The starting design is a 64-residue minibinder with three helices, and it is not placed reliably anywhere on its target, a fimbrial-type adhesion domain-containing protein from Enterobacteriaceae. All structures and binding effects here are computational predictions, with no experimental measurement behind them.

Target sequence: MKMGKTALFAMIAGALTSATAFAATDLNGGSGKITFTGTVTSSACTIRTSDIDKQVDLGDVPASTINAQGHSDPVDSNIHLENCDLPNSDDGTGSPITKAEVTFSSTGVTTEDASLLSNTMTGGATGVGVRLLNGTGQNITLGDAQEITLIPDSTEQTLVFQAQMELVDGSGATPATPGAVSSHATYVLAYK

Starting binder sequence: QSKYEKRVQRLLARLAKRGLLPQALDPEITAKQKQEVDAGLSQQERQMVVRLREQAERERKARQ

Here is the predicted structure of the unmutated complex.
């Protein structure tokens, strides 16, 4: 009677399946890996991590509301700066940092208005785009620097922006239709 | 920090004189109310109001 090489191979194969369970029970103190990452930068502030790849929910707005008033109510789309050290920062020329410039851009704009973000959702809402607004509620021209005066005695800054869904056709001849909306923009931040 | 706090205190006093302080600090402020609050505020003052409103929202969520 031999627990032959085939039985040993089957036990090894079954033990490899059970060995995944065996390996899971090694309790001899264990070891782990901790990865520390970060950046030492020369910039005057740090952008809050959640704003680097920012998601803004414009909400659920009836098409009738957009058709009646031309746009949804604006939603805050603020960019938060942290760890600011403005007194000890300069613009690379020795002048102190007092301002931030934010420039928005997108490859997804409407043909009717190059500053209206297009809806990229296949099968989504029609007749609407997404409008970016500055801190005074004015339309942002994509590609134009939005200058923001920083608060000099604060280690935090909030660059105030808003976004809204908006009729592509302001005359109302082509109304908004219901559906999902997704748009995209990139921002570049500079200090001066 | 004391200079920033003084700026905040002066701003709150001005909003209170206009009768707008409760709505200015309300995390559920409407777009129409926001327009009214923002009227006559500088860009820096609007930033300060937004920061205070966000702080109020964070504190409300922390108590839940």
């Amino acid at each position: 009677m031999k627990m032959g090489k085939t039985a040993l191979f089957a036990m090894i194969a079954g033990a490899l399946t059970s060995a995944t369970a065996f390996a899971a029970t090694d309790l001899n103190g264990g070891s782990g890996k901790i990865t520390f990452t970060g950046t030492v930068t020369s910039s005057a502030c740090t952008i809050r991590t959640s704003d680097i790849d920012k998601q803004v929910d414009l909400g659920d707005v009836p098409a009738s509301t957009i058709n009646a008033q031309g746009h949804s109510d604006p939603v805050d789309s603020n960019i938060h700066l942290e760890n600011c050290d403005l007194p000890n920062s300069d613009d690379g020329t020795g002048s102190p940092i007092t301002k931030a410039e934010v420039t928005f851009s997108s490859t997804g704009v409407t043909t009717e208005d190059a500053s209206l973000l297009s809806n990229t959702m296949t099968g989504g809402a029609t007749g609407v785009g997404v409008r970016l607004l500055n801190g005074t509620g004015q339309n942002i021209t994509l590609g134009d620097a939005q200058e923001i005066t920083l608060i000099p005695d604060s280690t935090e800054q909030t660059l105030v922006f808003q976004a809204q869904m908006e009729l592509v056709d302001g005359s109302g001849a082509t109304p908004a239709t219901p559906g999902a909306v997704s748009s995209h923009a990139t921002y570049v931040l500079a200090y001066k | 920090q004391s200079k920033y706090e003084k700026r905040v205190q002066r701003l709150l006093a001005r909003l209170a004189k206009r009768g707008l302080l409760p709505q200015a600090l309300d995390p559920e402020i409407t777009a129409k109310q926001k327009q009214e609050v923002d009227a006559g505020l500088s860009q820096q003052e609007r930033q300060m109001v937004v920061r205070l409103r966000e702080q109020a929202e964070r504190e409300r969520k922390a108590r839940q």

Mutations always refer to binder residues, and each design is compared with the running best, initially this starting sequence.

## Design 1

Y4→D + R46→Y is disfavored by the calculation. The pair trades an aromatic ring for an acid in helix 1 and a positive charge for a ring in helix 3. Neither version has a dependable pose, so contacts cannot explain the decline.

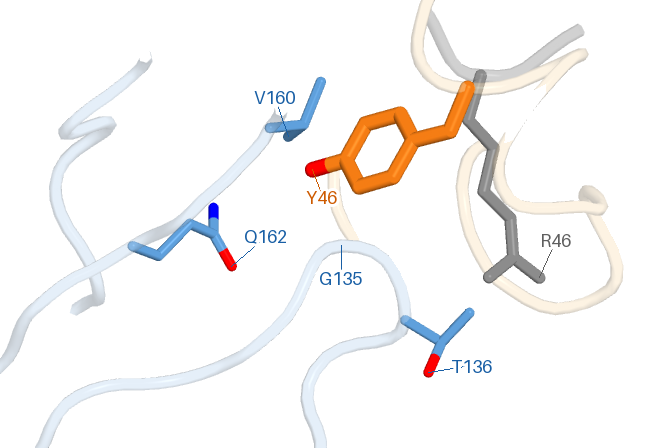
R46→Y near target G135, T136, V160 and Q162, with the old side chain gray, the new one orange and target residues blue. Throughout, dashed lines are the polar contacts of just the one model drawn; the discussion ignores those that don't recur across predictions.

## Design 2

Y4→F + E54→S underperforms in silico. Position 4 loses its hydroxyl, and position 54 in helix 3 becomes short and uncharged. The binder's placement remains uncertain, leaving no structural explanation.

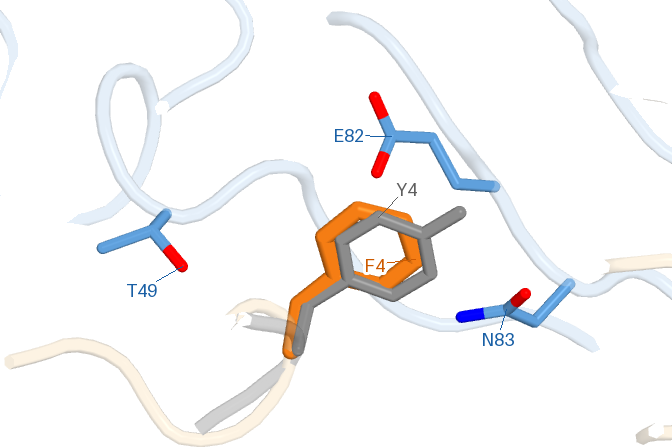
Y4→F near target T49, E82 and N83, with the old binder laid onto the new pose.

## Design 3

K3→F + M48→L + E54→Y is predicted to be deleterious. Replacing two charged residues with aromatic rings, alongside a conservative hydrophobic swap in helix 3, still yields no defined interface. The starting design remains the running best.

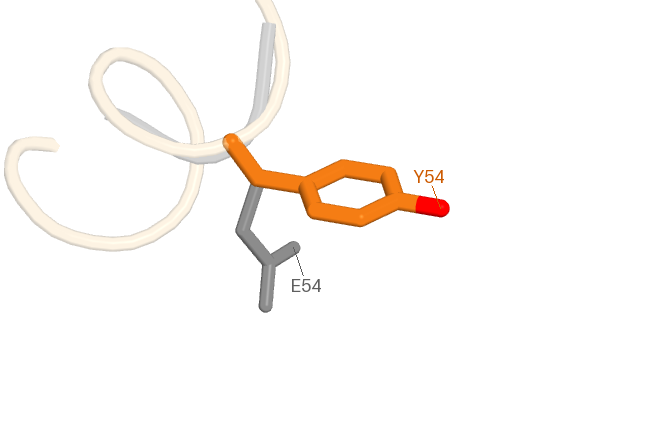
E54→Y with the old binder laid onto the new pose and no target residue close enough to be drawn.

## Design 4

Q44→I is favored by the calculation and becomes the running best. The binder now has a defined pose, with I44 in helix 3 resting against target T149 and I151, where a strand runs into a loop. A branched hydrocarbon plausibly suits the threonine methyl and isoleucine side chain better than a polar amide does. In this pose, binder Q47, R51 and E54 extend the interface along helix 3.

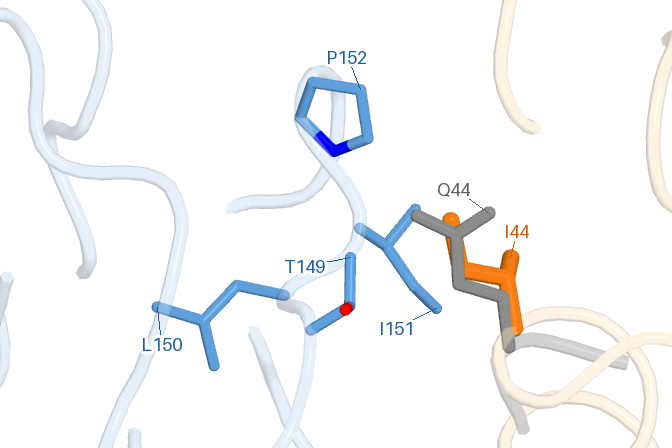
Q44→I beside target T149, L150, I151 and P152.

## Design 5

Q47→G + R51→M is strongly disfavored by the calculation, and the pose becomes unreliable. In the running best, Q47 lies against target I151, Q157 and T158 and hydrogen-bonds to the T158 backbone. R51 forms a salt bridge with target E156 and hydrogen bonds to its backbone and to S154. Neither replacement side chain can make these bonds, and glycine may also weaken helix 3.

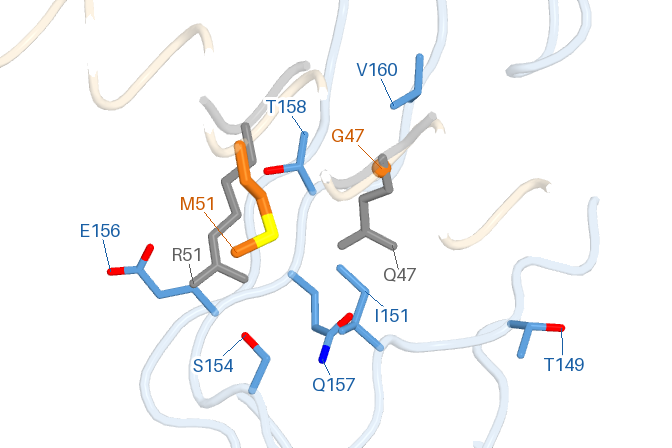
Q47→G + R51→M beside target I151, S154, E156 and T158.

## Design 6

K3→N + R51→Y is inferior by the score. Before the change, K3 in helix 1 touches target D153, and R51 pairs with E156 in the same target loop; afterward, no pose is well defined. Removing two positive charges beside an acidic loop is a possible cause, although the two effects cannot be separated.

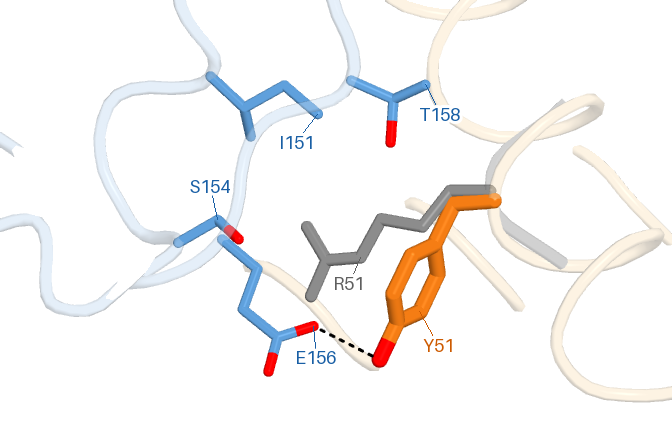
R51→Y beside target I151, S154, E156 and T158.

## Design 7

K3→E + Y4→L + E54→Q underperforms by a wide margin in silico, with no dependable placement. K3→E puts a negative charge where lysine meets target D153, and Y4→L removes the ring lying against target I151 and D153. E54→Q neutralizes a side chain that hydrogen-bonds to target N78 and H80. Any of these could contribute.

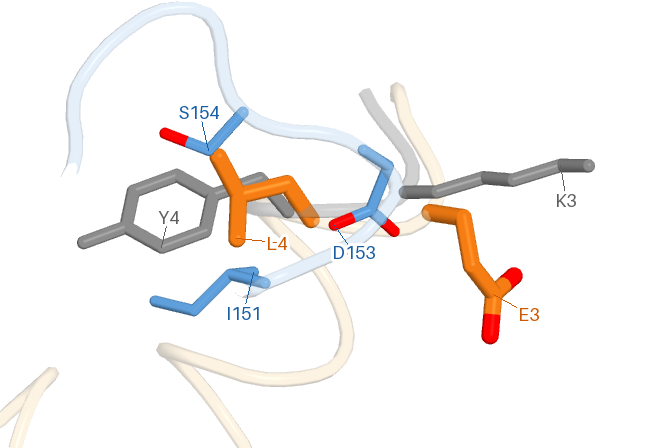
K3→E + Y4→L near target I151, D153 and S154, with the variant laid onto the earlier pose.

## Design 8

I44→F + R51→K is predicted to be strongly deleterious. Both mutations keep their chemical class, yet the defined pose disappears. Phenylalanine may fit poorly where isoleucine meets target T149 and I151. Lysine retains the charge but may not reproduce arginine's hydrogen bonds to target S154 and E156.

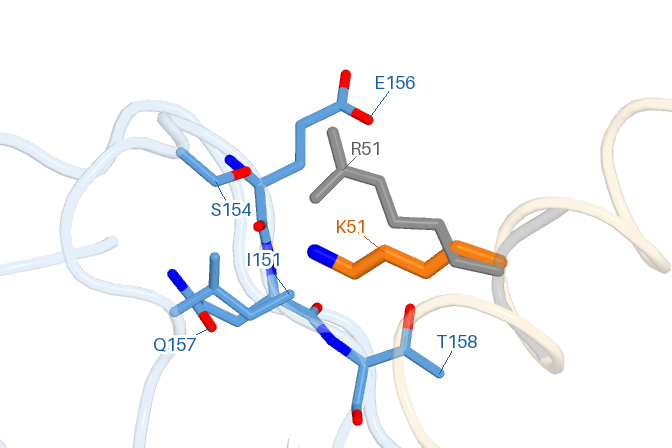
R51→K near target S154, E156 and T158, with the variant laid onto the earlier pose.

## Design 9

The calculation disfavors Q1→S + I44→Q + E45→D. Q1, at the binder's terminus, only grazes the target loop from D153 to T155, and E45 in helix 3 has no persistent partner. Reversing the isoleucine substitution is therefore the likeliest reason that the pose is again uncertain, consistent with design 4.

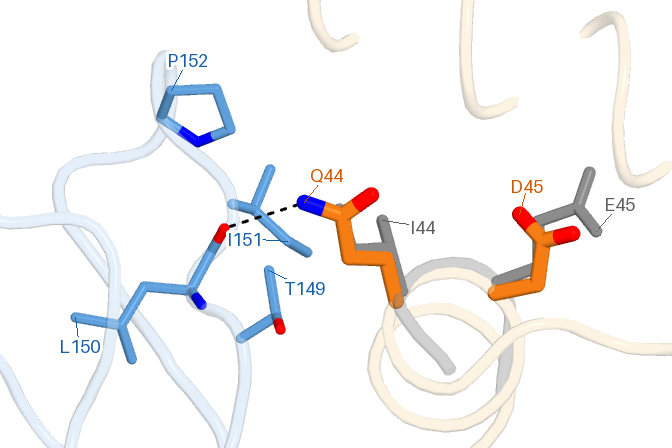
I44→Q + E45→D near target T149, L150, I151 and P152.

## Design 10

R46→N + Q47→L is far inferior by the score and has no reliable pose. R46 merely brushes target T136, whereas Q47 is embedded among target I151, Q157 and T158. Leucine offers nonpolar bulk but cannot hydrogen-bond to the T158 backbone, which makes position 47 the more likely source of the loss.

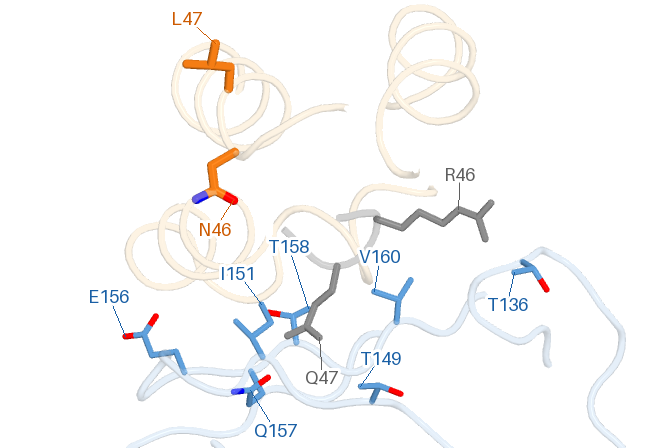
R46→N + Q47→L near target T136, I151 and T158, with the variant laid onto the earlier pose.

## Design 11

D38→N + R51→Q outperforms the running best in silico, and both mutations are carried forward. Q51 gives up arginine's salt bridge and its bond to target S154, but keeps the hydrogen bond to the E156 backbone and now lies against T158. Position 38 in helix 2 goes from a faint contact with target G135 to no lasting one. Elsewhere, binder Y4 reaches target S154, K34 forms a salt bridge with target D76, and Q43 meets target T149.

Neither mutation can be credited alone. The result does show that a positive charge at position 51 is dispensable here, suggesting that shape and backbone hydrogen bonding matter more.

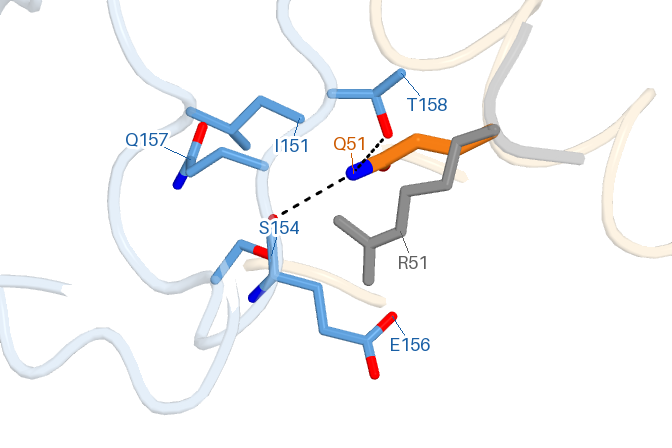
R51→Q beside target S154, E156, Q157 and T158.

## Design 12

V50→A is predicted to be deleterious. Valine in helix 3 rests against target V160, and shortening it leaves the binder without a well-defined pose. Because the mutation stands alone, the loss belongs to this position, probably because alanine covers too little of that hydrophobic side chain.

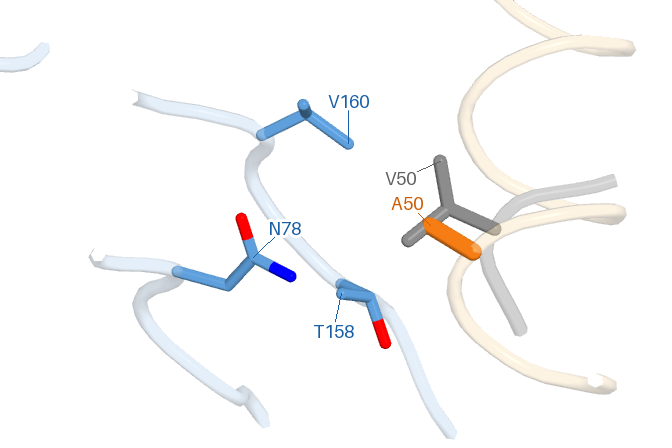
V50→A beside target N78, T158 and V160.

## Design 13

Q43→S + Q47→E + Q51→Y is heavily disfavored by the calculation, and the placement becomes uncertain. In the running best, these three helix 3 glutamines hydrogen-bond to the target backbone at T149, T158 and E156, respectively. Serine is probably too short, glutamate lacks the amide hydrogen-bond donor, and tyrosine is bulkier and more rigid. Their individual effects are unresolved.

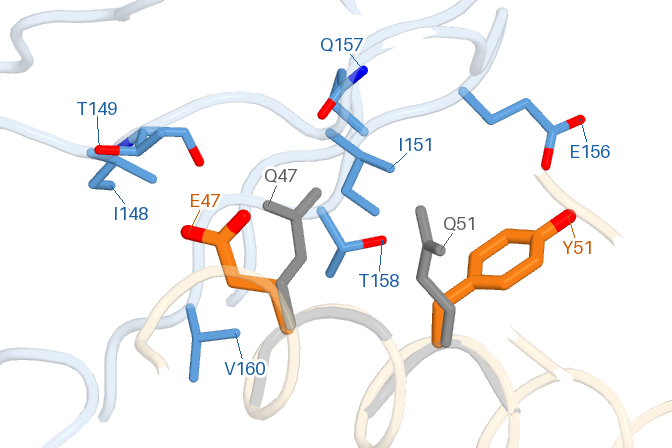
Q47→E + Q51→Y near target T149, E156 and T158, with the variant laid onto the earlier pose.

## Design 14

Q47→H alone markedly underperforms in silico. No dependable pose replaces the one in which glutamine fits among target I151, Q157 and T158. Histidine can form hydrogen bonds, but its ring probably cannot match the flexible amide's reach to the T158 backbone. This isolates a sensitivity that the glycine, leucine and glutamate variants only suggest.

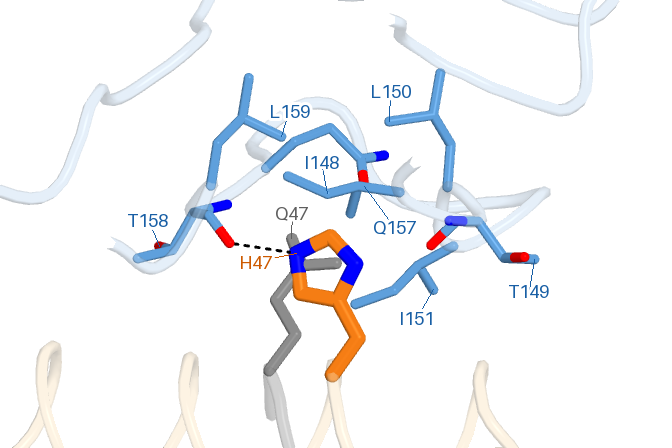
Q47→H beside target T149, I151, Q157 and T158.

## Design 15

D26→S + A31→G + R46→M is predicted to be strongly beneficial and becomes the running best. Where R46 only skims target T136, M46 nestles against target G135 and V160, a nonpolar patch that plausibly suits a flexible, uncharged side chain. A31 has no stable contact, but G31 hydrogen-bonds through its backbone to target D73 and Q162, perhaps because losing the methyl lets helix 2 approach more closely. Loop position 26 stays out of lasting contact.

In helix 2, K32 also gains a backbone hydrogen bond to target D73, K34 settles against target D76, and Q35 meets target T136. Contacts of binder K3, Y4 and Q47 with target D153, S154 and Q157, respectively, are lost. The gain belongs to the three mutations together.

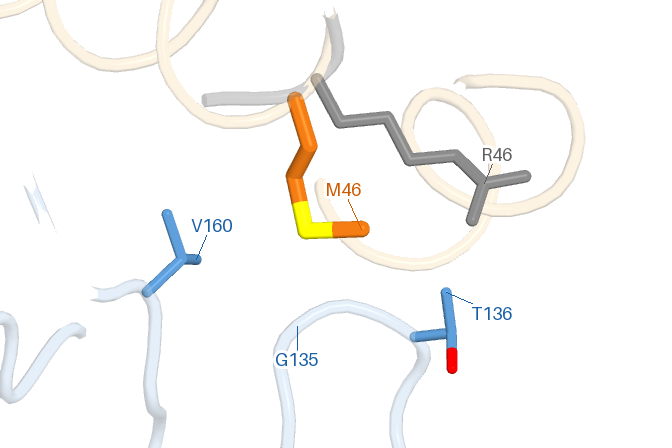
R46→M beside target G135, T136 and V160.

## Design 16

T30→H + K32→V + E54→Y is far inferior by the score, with no reliable placement. Histidine enlarges a loop residue that lightly touches target D73. K32 bonds to D73 through its backbone, which valine retains, though β-branching may disturb helix 2. Tyrosine replaces the carboxylate that hydrogen-bonds to target N78 and H80. The contacts do not single out a cause.

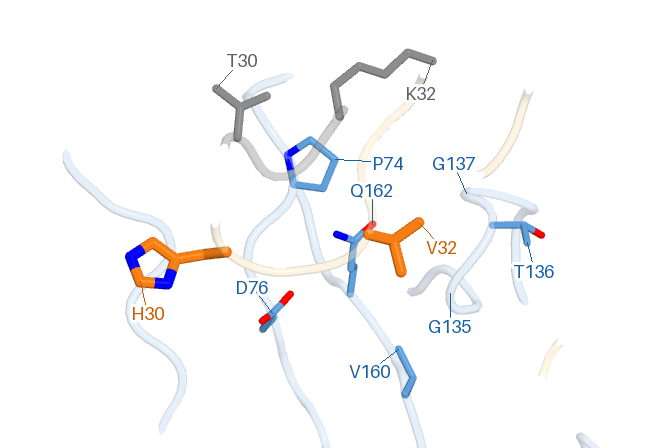
T30→H + K32→V near target P74, D76 and Q162, with the variant laid onto the earlier pose.

## The final design

Design 15 is the best overall, carrying D26→S + A31→G + D38→N + Q44→I + R46→M + R51→Q. It is far superior to the start by the score, and its interface is predicted with confidence.

Final binder sequence: QSKYEKRVQRLLARLAKRGLLPQALSPEITGKQKQEVNAGLSQIEMQMVVQLREQAERERKARQ

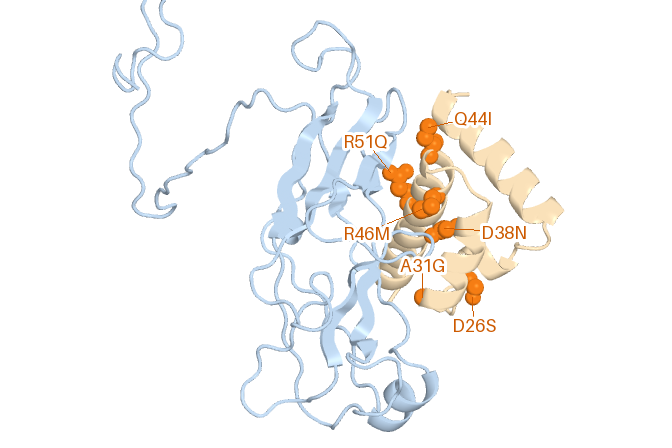
The final complex, with the target pale blue, the binder pale orange and side chains that differ from the start as orange spheres.

## What the predictions favor

The predictions favor an interface carried by helix 3, combining hydrophobic contacts with hydrogen bonds to the target backbone. Single mutations support isoleucine at binder position 44 against target T149 and I151, valine at 50 against target V160, and glutamine at 47, which in the final model bonds to the backbone of target T149 and T158. Combined mutations suggest methionine at 46 against target G135 and V160, and glutamines at 43 and 51 to reach the backbone at target E147, T149 and E156. Binder E54 adds hydrogen bonds to target N78 and H80; every design replacing it fares worse, though always with other changes.

Helix 2 supplies a second contact region. The backbone of binder G31 and K32 bonds to target D73, K34 pairs with target D76, and the amides of Q35 and N38 bond to target Q162 and the G135 backbone, respectively. From helix 1, Y4 and R7 lie against target I151 and P152.

The calculations argue most directly against returning position 44 to glutamine, shrinking V50 to alanine or replacing Q47, even with polar histidine. Aromatic rings at 44, 51 and 54 appear only in disfavored combinations and warrant caution. A salt bridge to target E156 appears optional, whereas well-fitted hydrophobic side chains and amides that reach the target backbone are the features to preserve.